# Tuning a nanobody against a Nostoc chemotaxis protein

The target is a methyl-accepting chemotaxis protein from Nostoc, possibly just one domain of it. The site combines strands and a loop, running from E52 to W60, with helical residues including R14, N82 and R85.

Target sequence: MIEARKRPSKPFGRQAITQHLQSAMMRRSANSAIFLSYSREGLAQEIGDWAEGVSESGYWIATTHPFLIIAIRFLVIQQKLNKLRAFESELDVTAVEQQIQQIRTALGRIRTIELLQKCFMV

Starting nanobody: QVQLVESGGGLVQVGGSLRLSCVVSGSIDGILYIGWYRQAPGKRREMVADIYGLTNIRYAGSVKGRFTISRDNAKKTSYLQMNNVKPEDTGVYYCRLINLNSYWGQGTQVTVSS

This is the structural model for those sequences.
């Protein structure tokens, strides 16, 4: 189950996001969370537009609205990976790890393209 | 970098008790999964006990009622309390952490003697 925050506020850093989402996941009995800012200014420089983390309650993503659908899919795959690792299926774990790494690589490429496009604008 | 260091292994008499510790060091946000596994000579590594999230604890049938897993999140440490140990509990005990990646410790030897 996924919990999302949509209200922008002060820039949030990694420690604040982790503590906030841990509390929210505990209250909701959730095992995944998204900290969603609709602007980049709501997230600290160390977060940027995408960060991944873990708390005692589950996995979390901090991101902005354009990446929300990707974040949801990433968390679903990450939950599957966690369950497979706990039950020691080596072949299934490798395949799912490759899916996670492909998503991370694609996000890196999208980020690079956006930076290059900004560099060539007048 | 994340490292797991087990300690507290050694020689223990049948029926005795031993407490294993696993200290997690390095840069991590938190601990979602921590588990204890063991490998007896000539056997595959098997799960002994684990904790998933805050409240989901599992035990292998062979240790249920005798072993207790716990964690101290402030110290980033997991404990395995081994009570009423039996000869079949002999082996190398490993801790395992799963967060964004999977990590294993180097293991600590437990030897149960009569």
């Amino acid at each position: 189950m996924i919990e999302a925050r949509k209200r922008p506020s002060k820039p949030f850093g990694r420690q604040a996001i982790t503590q906030h989402l841990q509390s929210a996941m505990m209250r909701r009995s959730a095992n995944s969370a998204i900290f969603l800012s609709y602007s980049r200014e709501g997230l600290a420089q160390e977060i940027g537009d995408w960060a991944e983390g873990v708390s005692e309650s589950g996995y979390w993503i901090a991101t902005t609205h354009p990446f929300l659908i990707i974040a949801i899919r990433f968390l679903v795959i990450q939950q599957k990976l966690n369950k497979l690792r706990a039950f020691e299926s080596e072949l299934d774990v490798t395949a799912v790890e490759q899916q996670i790494q492909q998503i991370r690589t694609a996000l890196g490429r999208i980020r690079t393209i956006e930076l290059l496009q900004k560099c060539f604008m007048v | 970098q994340v490292q797991l260091v087990e300690s507290g292994g050694g020689l223990v008499q049948v029926g005795g008790s031993l407490r294993l510790s696993c200290v997690v060091s390095g840069s991590i946000d938190g601990i979602l999964y921590i588990g204890w596994y063991r490998q007896a000579p000539g056997k595959r590594r098997e799960m002994v006990a684990d904790i998933y999230g805050l409240t989901n604890i599992r035990y292998a049938g062979s240790v249920k009622g005798r072993f207790t897993i716990s964690r101290d999140n402030a110290k980033k440490t997991s404990y395995l309390q081994m009570n009423n140990v039996k000869p079949e509990d002999t082996g190398v005990y490993y801790c395992r952490l799963i967060n964004l990646n999977s990590y294993w410790g180097q293991g600590t030897q437990v030897t149960v003697s009569s």

Both chains are numbered sequentially, without an antibody numbering scheme. Every structure here is computed, and every gain, loss or tie is an estimate rather than a measurement. Each mutant is built on the current lead and compared with it.

## CDR2 and neighboring CDR1

Is the mutant combining G53→N and R58→Y, both in CDR2, predicted to bind worse?

Result: Yes, worse. Binder G53 only grazes target E56, while R58 rests against target F87. The mutant cannot be placed reliably, and neither mutation can be singled out.

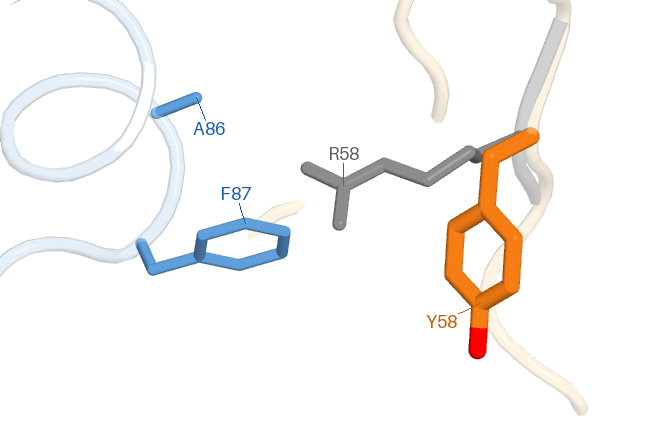
R58→Y laid onto the lead's pose near target A86 and F87, with the old side chain gray, the new one orange and target residues blue. Throughout, dashed lines are the polar contacts of just the one model drawn; some don't hold up in repeat predictions, and the text doesn't count them.

Does G53→Q alone gain or lose predicted affinity?

Result: It loses affinity in the model. Glutamine adds a long polar side chain near target E56, where glycine has none. With no dependable pose, the cause stays unclear.

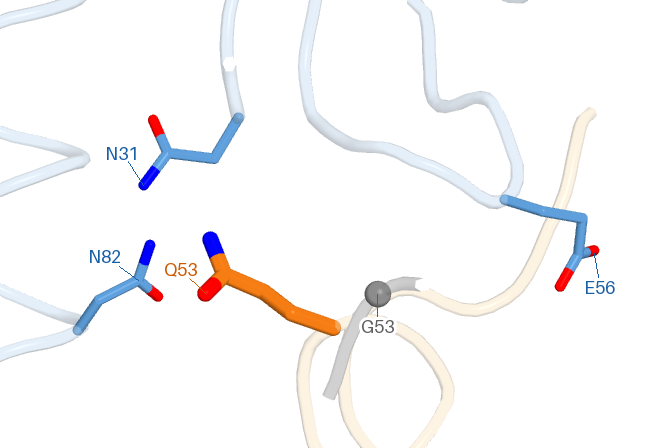
G53→Q with target N31, E56 and N82.

Would Y33→H in CDR1 be expected to improve on the current lead?

Result: Yes, a large predicted improvement. The tyrosine hardly reaches target A86, whereas histidine packs against target N82 and hydrogen-bonds to it. The smaller polar ring may let the nanobody seat better, since binder D29, L32 and N73 also gain contacts with target V54, S57 and E56, respectively. This mutant becomes the lead.

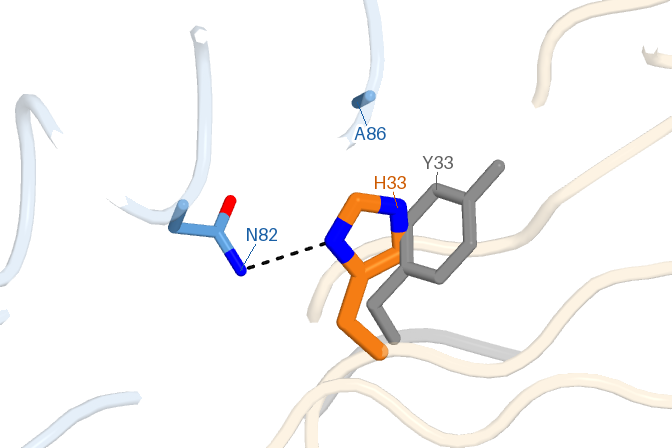
Y33→H with target N82 and A86.

Does L54→T in CDR2 give better predicted affinity?

Result: No, poorer. Leucine makes a hydrophobic contact with target M26, while the shorter threonine leans on target E56 instead. Binder L100 picks up target V54 but loses Q78, and binder D29 stops packing on target R14. Which shift matters is uncertain.

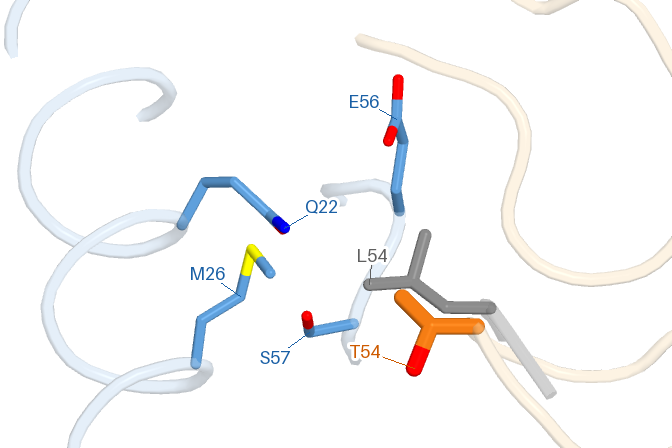
L54→T with target Q22, M26, E56 and S57.

## CDR1 and CDR3 along the strands

Is the mutant pairing L32→A in CDR1 with N99→E in CDR3 expected to bind worse?

Result: Yes, far worse. In the lead, L32 covers target V54, S57, G58 and Y59, and N99 touches target V54 and makes a backbone hydrogen bond to Y59. No convincing pose emerges for the mutant. Lost hydrophobic bulk, the new charge or both could be responsible.

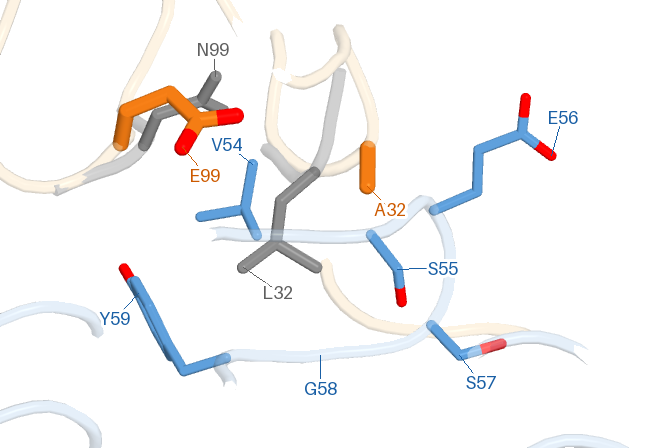
L32→A and N99→E laid onto the lead's pose beside target V54 through Y59.

Does G30→A in CDR1 gain or lose computed affinity?

Result: Neither, it is about unchanged. Glycine just brushes target V54, and alanine packs against V54, S55 and E56. Binder D29 loses its packing on target R14, perhaps offsetting that gain. The lead keeps glycine.

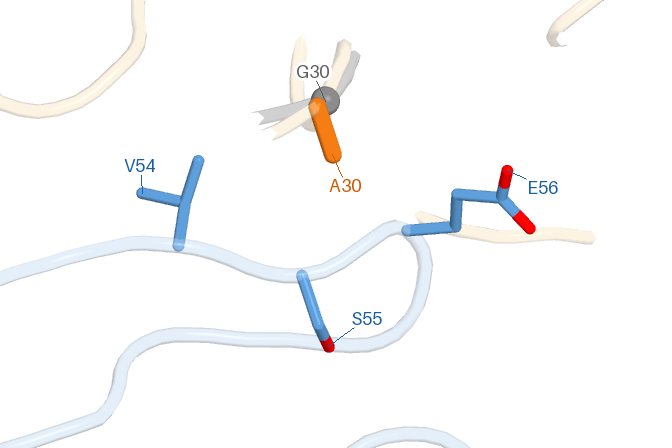
G30→A with target V54, S55 and E56.

Would L100→F with S102→D, both in CDR3, be a predicted improvement?

Result: No, a sideways move in the model. Phenylalanine keeps leucine's contacts with target E52, G53, Y59 and Q78 and adds V54 and F74. Aspartate, like serine, sits against target R85. In CDR1, D29 gains a hydrogen bond to target V54's backbone but stops packing on R14, and L32 leaves target S57. The pair is not kept.

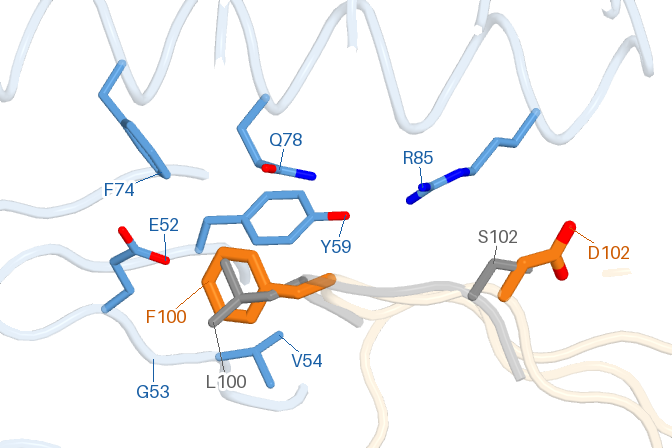
L100→F and S102→D with target residues including Y59, F74, Q78 and R85.

Does S102→D alone give better predicted affinity?

Result: Yes, better. Position 102 still packs against target R85, and binder I98 gains a contact with target A86. A negative charge plausibly suits the nearby arginine, although no salt bridge appears. This suggests that F100 cancels the benefit in the previous mutant. S102→D joins the lead.

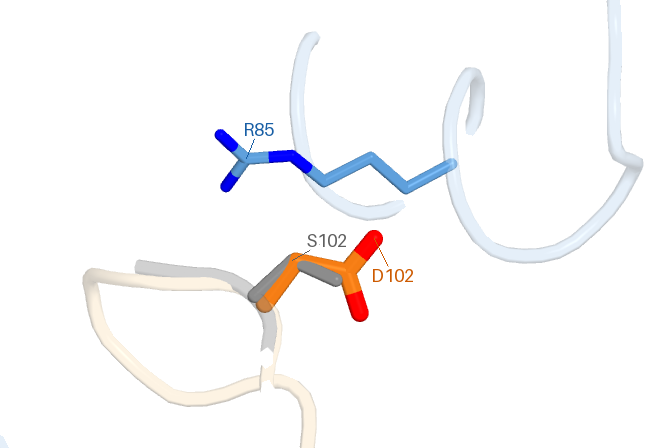
S102→D beside target R85.

## CDR2 and CDR3 between loop and helix

Is L54→T, now with D102 present, predicted to bind worse?

Result: No, about equally. Threonine again gives up target M26, but keeps E56 and adds S57. The earlier losses at binder D29 and L100 do not recur, so the effect seems to depend on the rest of the design. Leucine stays in the lead.

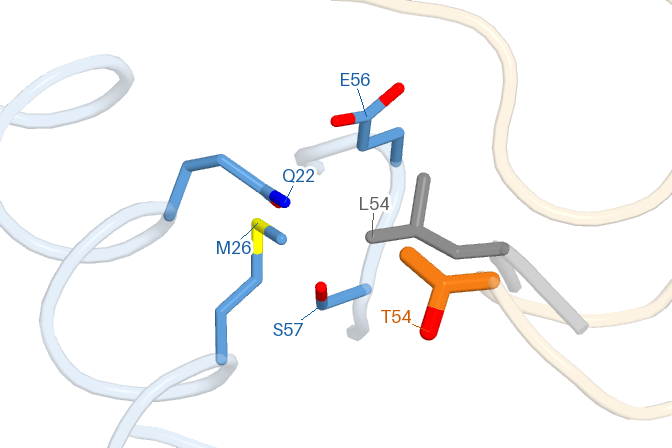
L54→T with target Q22, M26, E56 and S57.

Does L100→I in CDR3 gain or lose modelled affinity?

Result: It loses a great deal. Isoleucine keeps the packing on target E52, G53 and Y59 and the backbone hydrogen bond to R85, but misses Q78. Leucine and phenylalanine both branch farther from the backbone and reach Q78, so shape probably matters as well as hydrophobicity.

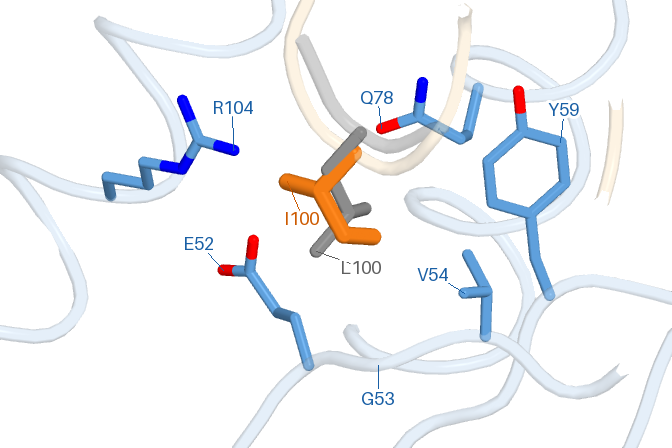
L100→I with target residues including E52, Y59 and Q78.

Would N99→K in CDR3 be expected to improve the lead?

Result: No, a major predicted setback. Asparagine lies against target V54, bonded through the backbone to Y59, while the lysine mutant has no trustworthy pose. Together with the earlier mutant containing glutamate, this hints that long, charged side chains fit poorly here.

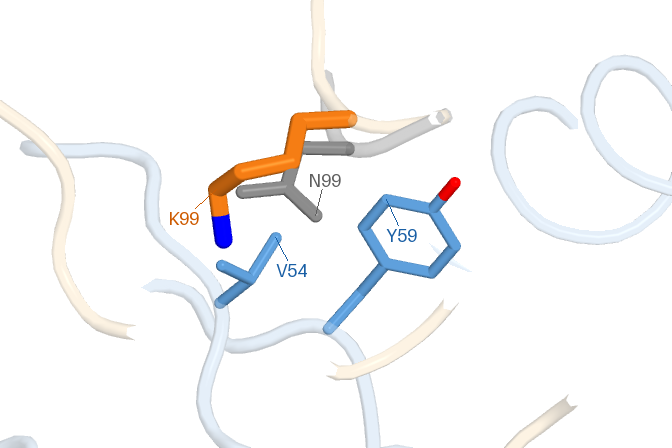
N99→K laid onto the lead's pose near target V54 and Y59.

Does R58→V in CDR2 give better computed affinity?

Result: No, much poorer. Arginine packs on target F87 and hydrogen-bonds to the backbone of A86. Valine is short and has no side-chain hydrogen-bond donor, which may be why the model cannot settle on a pose.

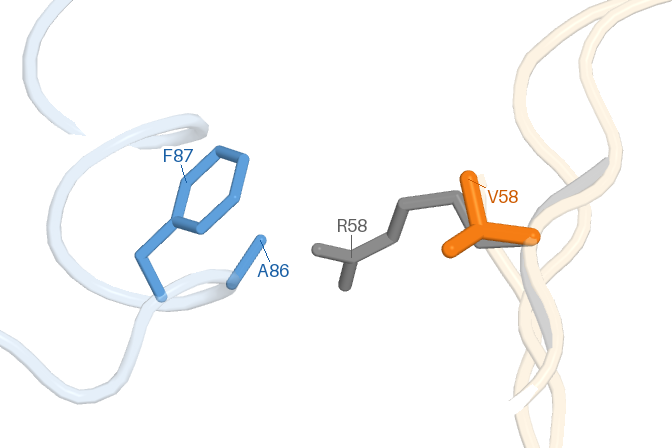
R58→V laid onto the lead's pose near target A86 and F87.

Is the Y52→F mutant in CDR2 predicted to bind worse?

Result: No, about equally. Removing the hydroxyl costs a hydrogen bond to target Q79, and binder R58 slips off target F87, but the ring still packs on target N82. That hydrogen bond appears dispensable. The lead retains tyrosine.

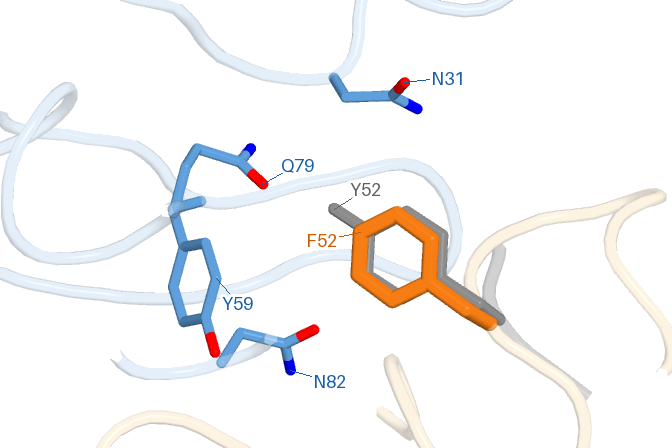
Y52→F with target N31, Y59, Q79 and N82.

## The CDR loops around target R14, E56 and R85

Does I31→H in CDR1 with I98→F in CDR3 gain or lose predicted affinity?

Result: It loses heavily in the model. Binder I31 only skims target S55 and E56, while I98 packs against target R85 and A86. A larger ring at 98 could crowd that helix, but without a reliable pose or separate mutants, either mutation could be responsible.

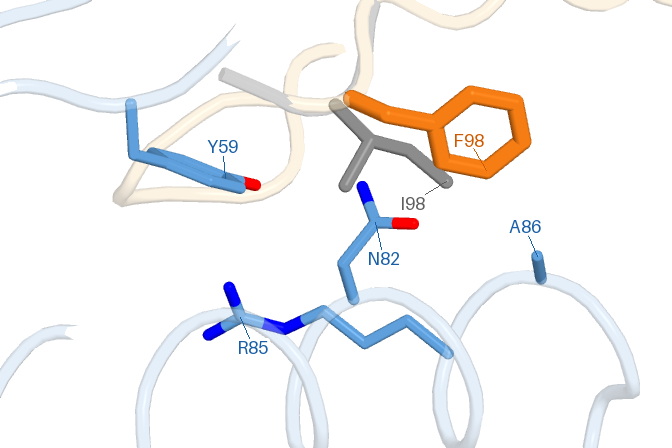
I98→F laid onto the lead's pose near target Y59, N82, R85 and A86.

Would D29→F in CDR1 be a predicted improvement?

Result: No, a large setback in the model. Aspartate forms a salt bridge with target R14 and packs on R14 and V54. Phenylalanine removes the charge and adds bulk, and no clear binding mode is found.

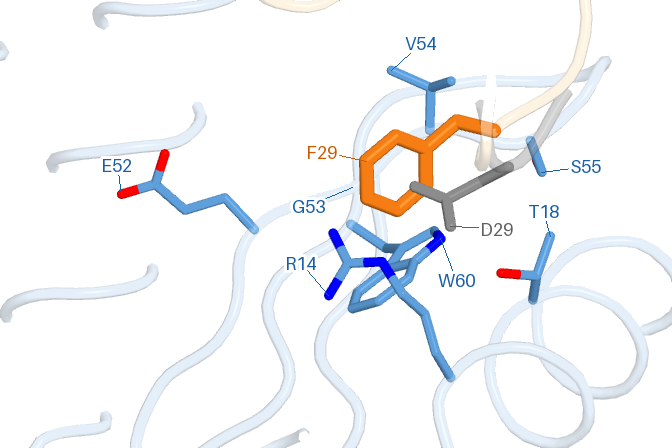
D29→F laid onto the lead's pose near target R14, V54 and W60.

Does D29→S give better predicted affinity?

Result: No, far poorer. Serine hydrogen-bonds to target V54's backbone, but the salt bridge is gone. Binder R58 and I98 also lose their packing on target F87 and A86, respectively. Since small and large neutral replacements both fare badly, the charge is probably what counts.

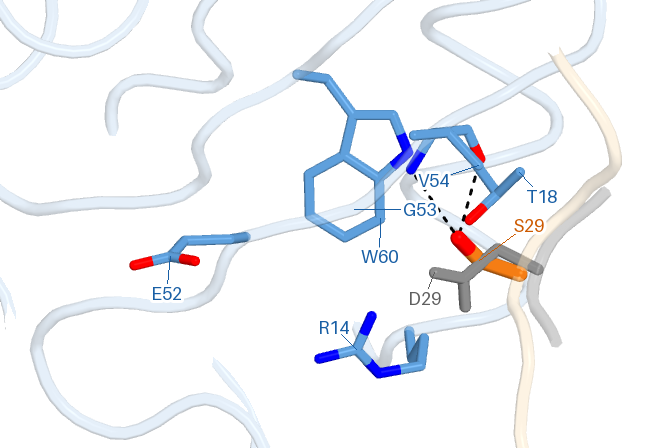
D29→S with target residues including R14, V54 and W60.

Is the mutant combining G53→Q and L54→T in CDR2 expected to bind worse?

Result: No, better. Threonine trades target M26 for S57, keeps packing on E56 and gains a backbone-to-backbone hydrogen bond with it. Glutamine, like glycine, only grazes target E56 and S57, and now brushes N31 and Q79 too.

Binder H33 and Y52 lose their hydrogen bonds to target N82 and Q79 and gain packing on A86 and F87, respectively, while binder L32 leaves target S57. L54→T alone is neutral on this lead, and G53→Q alone hurts the starting design, so the gain may reflect the pair reshaping the loop. Both are kept.

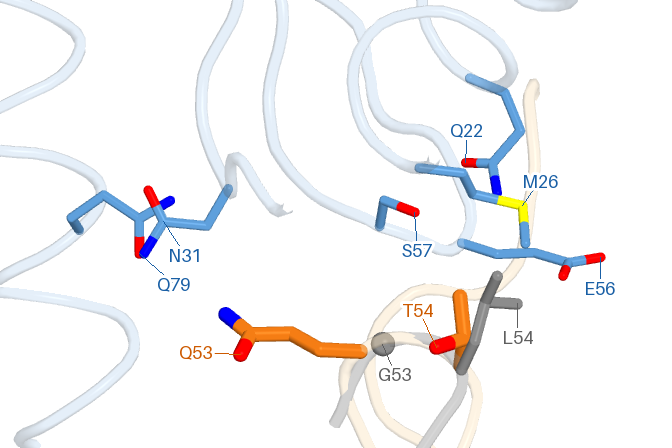
G53→Q and L54→T with target residues including M26, N31, E56, S57 and Q79.

## The whole interface

The best design carries Y33→H, G53→Q, L54→T and S102→D. It is predicted to bind far better than the starting nanobody, and its interface is modelled with confidence.

Final nanobody: QVQLVESGGGLVQVGGSLRLSCVVSGSIDGILHIGWYRQAPGKRREMVADIYQTTNIRYAGSVKGRFTISRDNAKKTSYLQMNNVKPEDTGVYYCRLINLNDYWGQGTQVTVSS

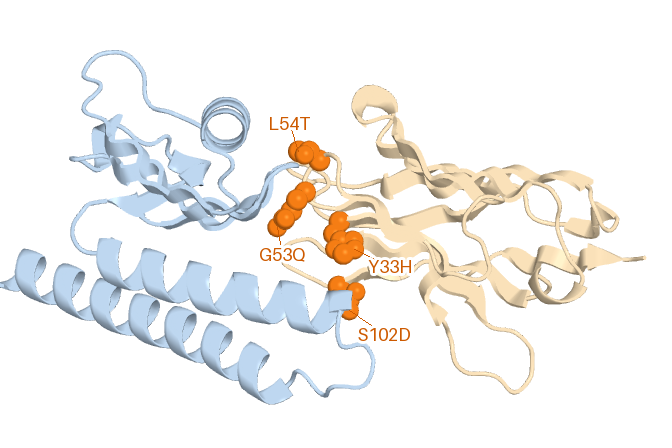
The final complex, with the target pale blue, the nanobody pale orange and side chains that differ from the start as orange spheres.

What does this target want? The predictions favor acidic binder residues facing its arginines: D29 against target R14 and D102 beside target R85. Along the strands they favor a compact, neutral N99 and leucine at 100, reaching target Y59 and Q78. Binder L32 and I98 supply hydrophobic packing, though neither is tested alone.

On the helix side, the predictions favor histidine over tyrosine at binder position 33 and a long hydrogen-bond donor, R58, at target A86 and F87. Either tyrosine or phenylalanine serves at binder position 52. Near target E56, they favor binder Q53 and T54 as a pair.

The changes to avoid, according to the models, are removing the charge at binder position 29, lysine at 99, isoleucine at 100 and valine at 58. Extra contacts alone, as with A30 or F100, bring no evident predicted gain.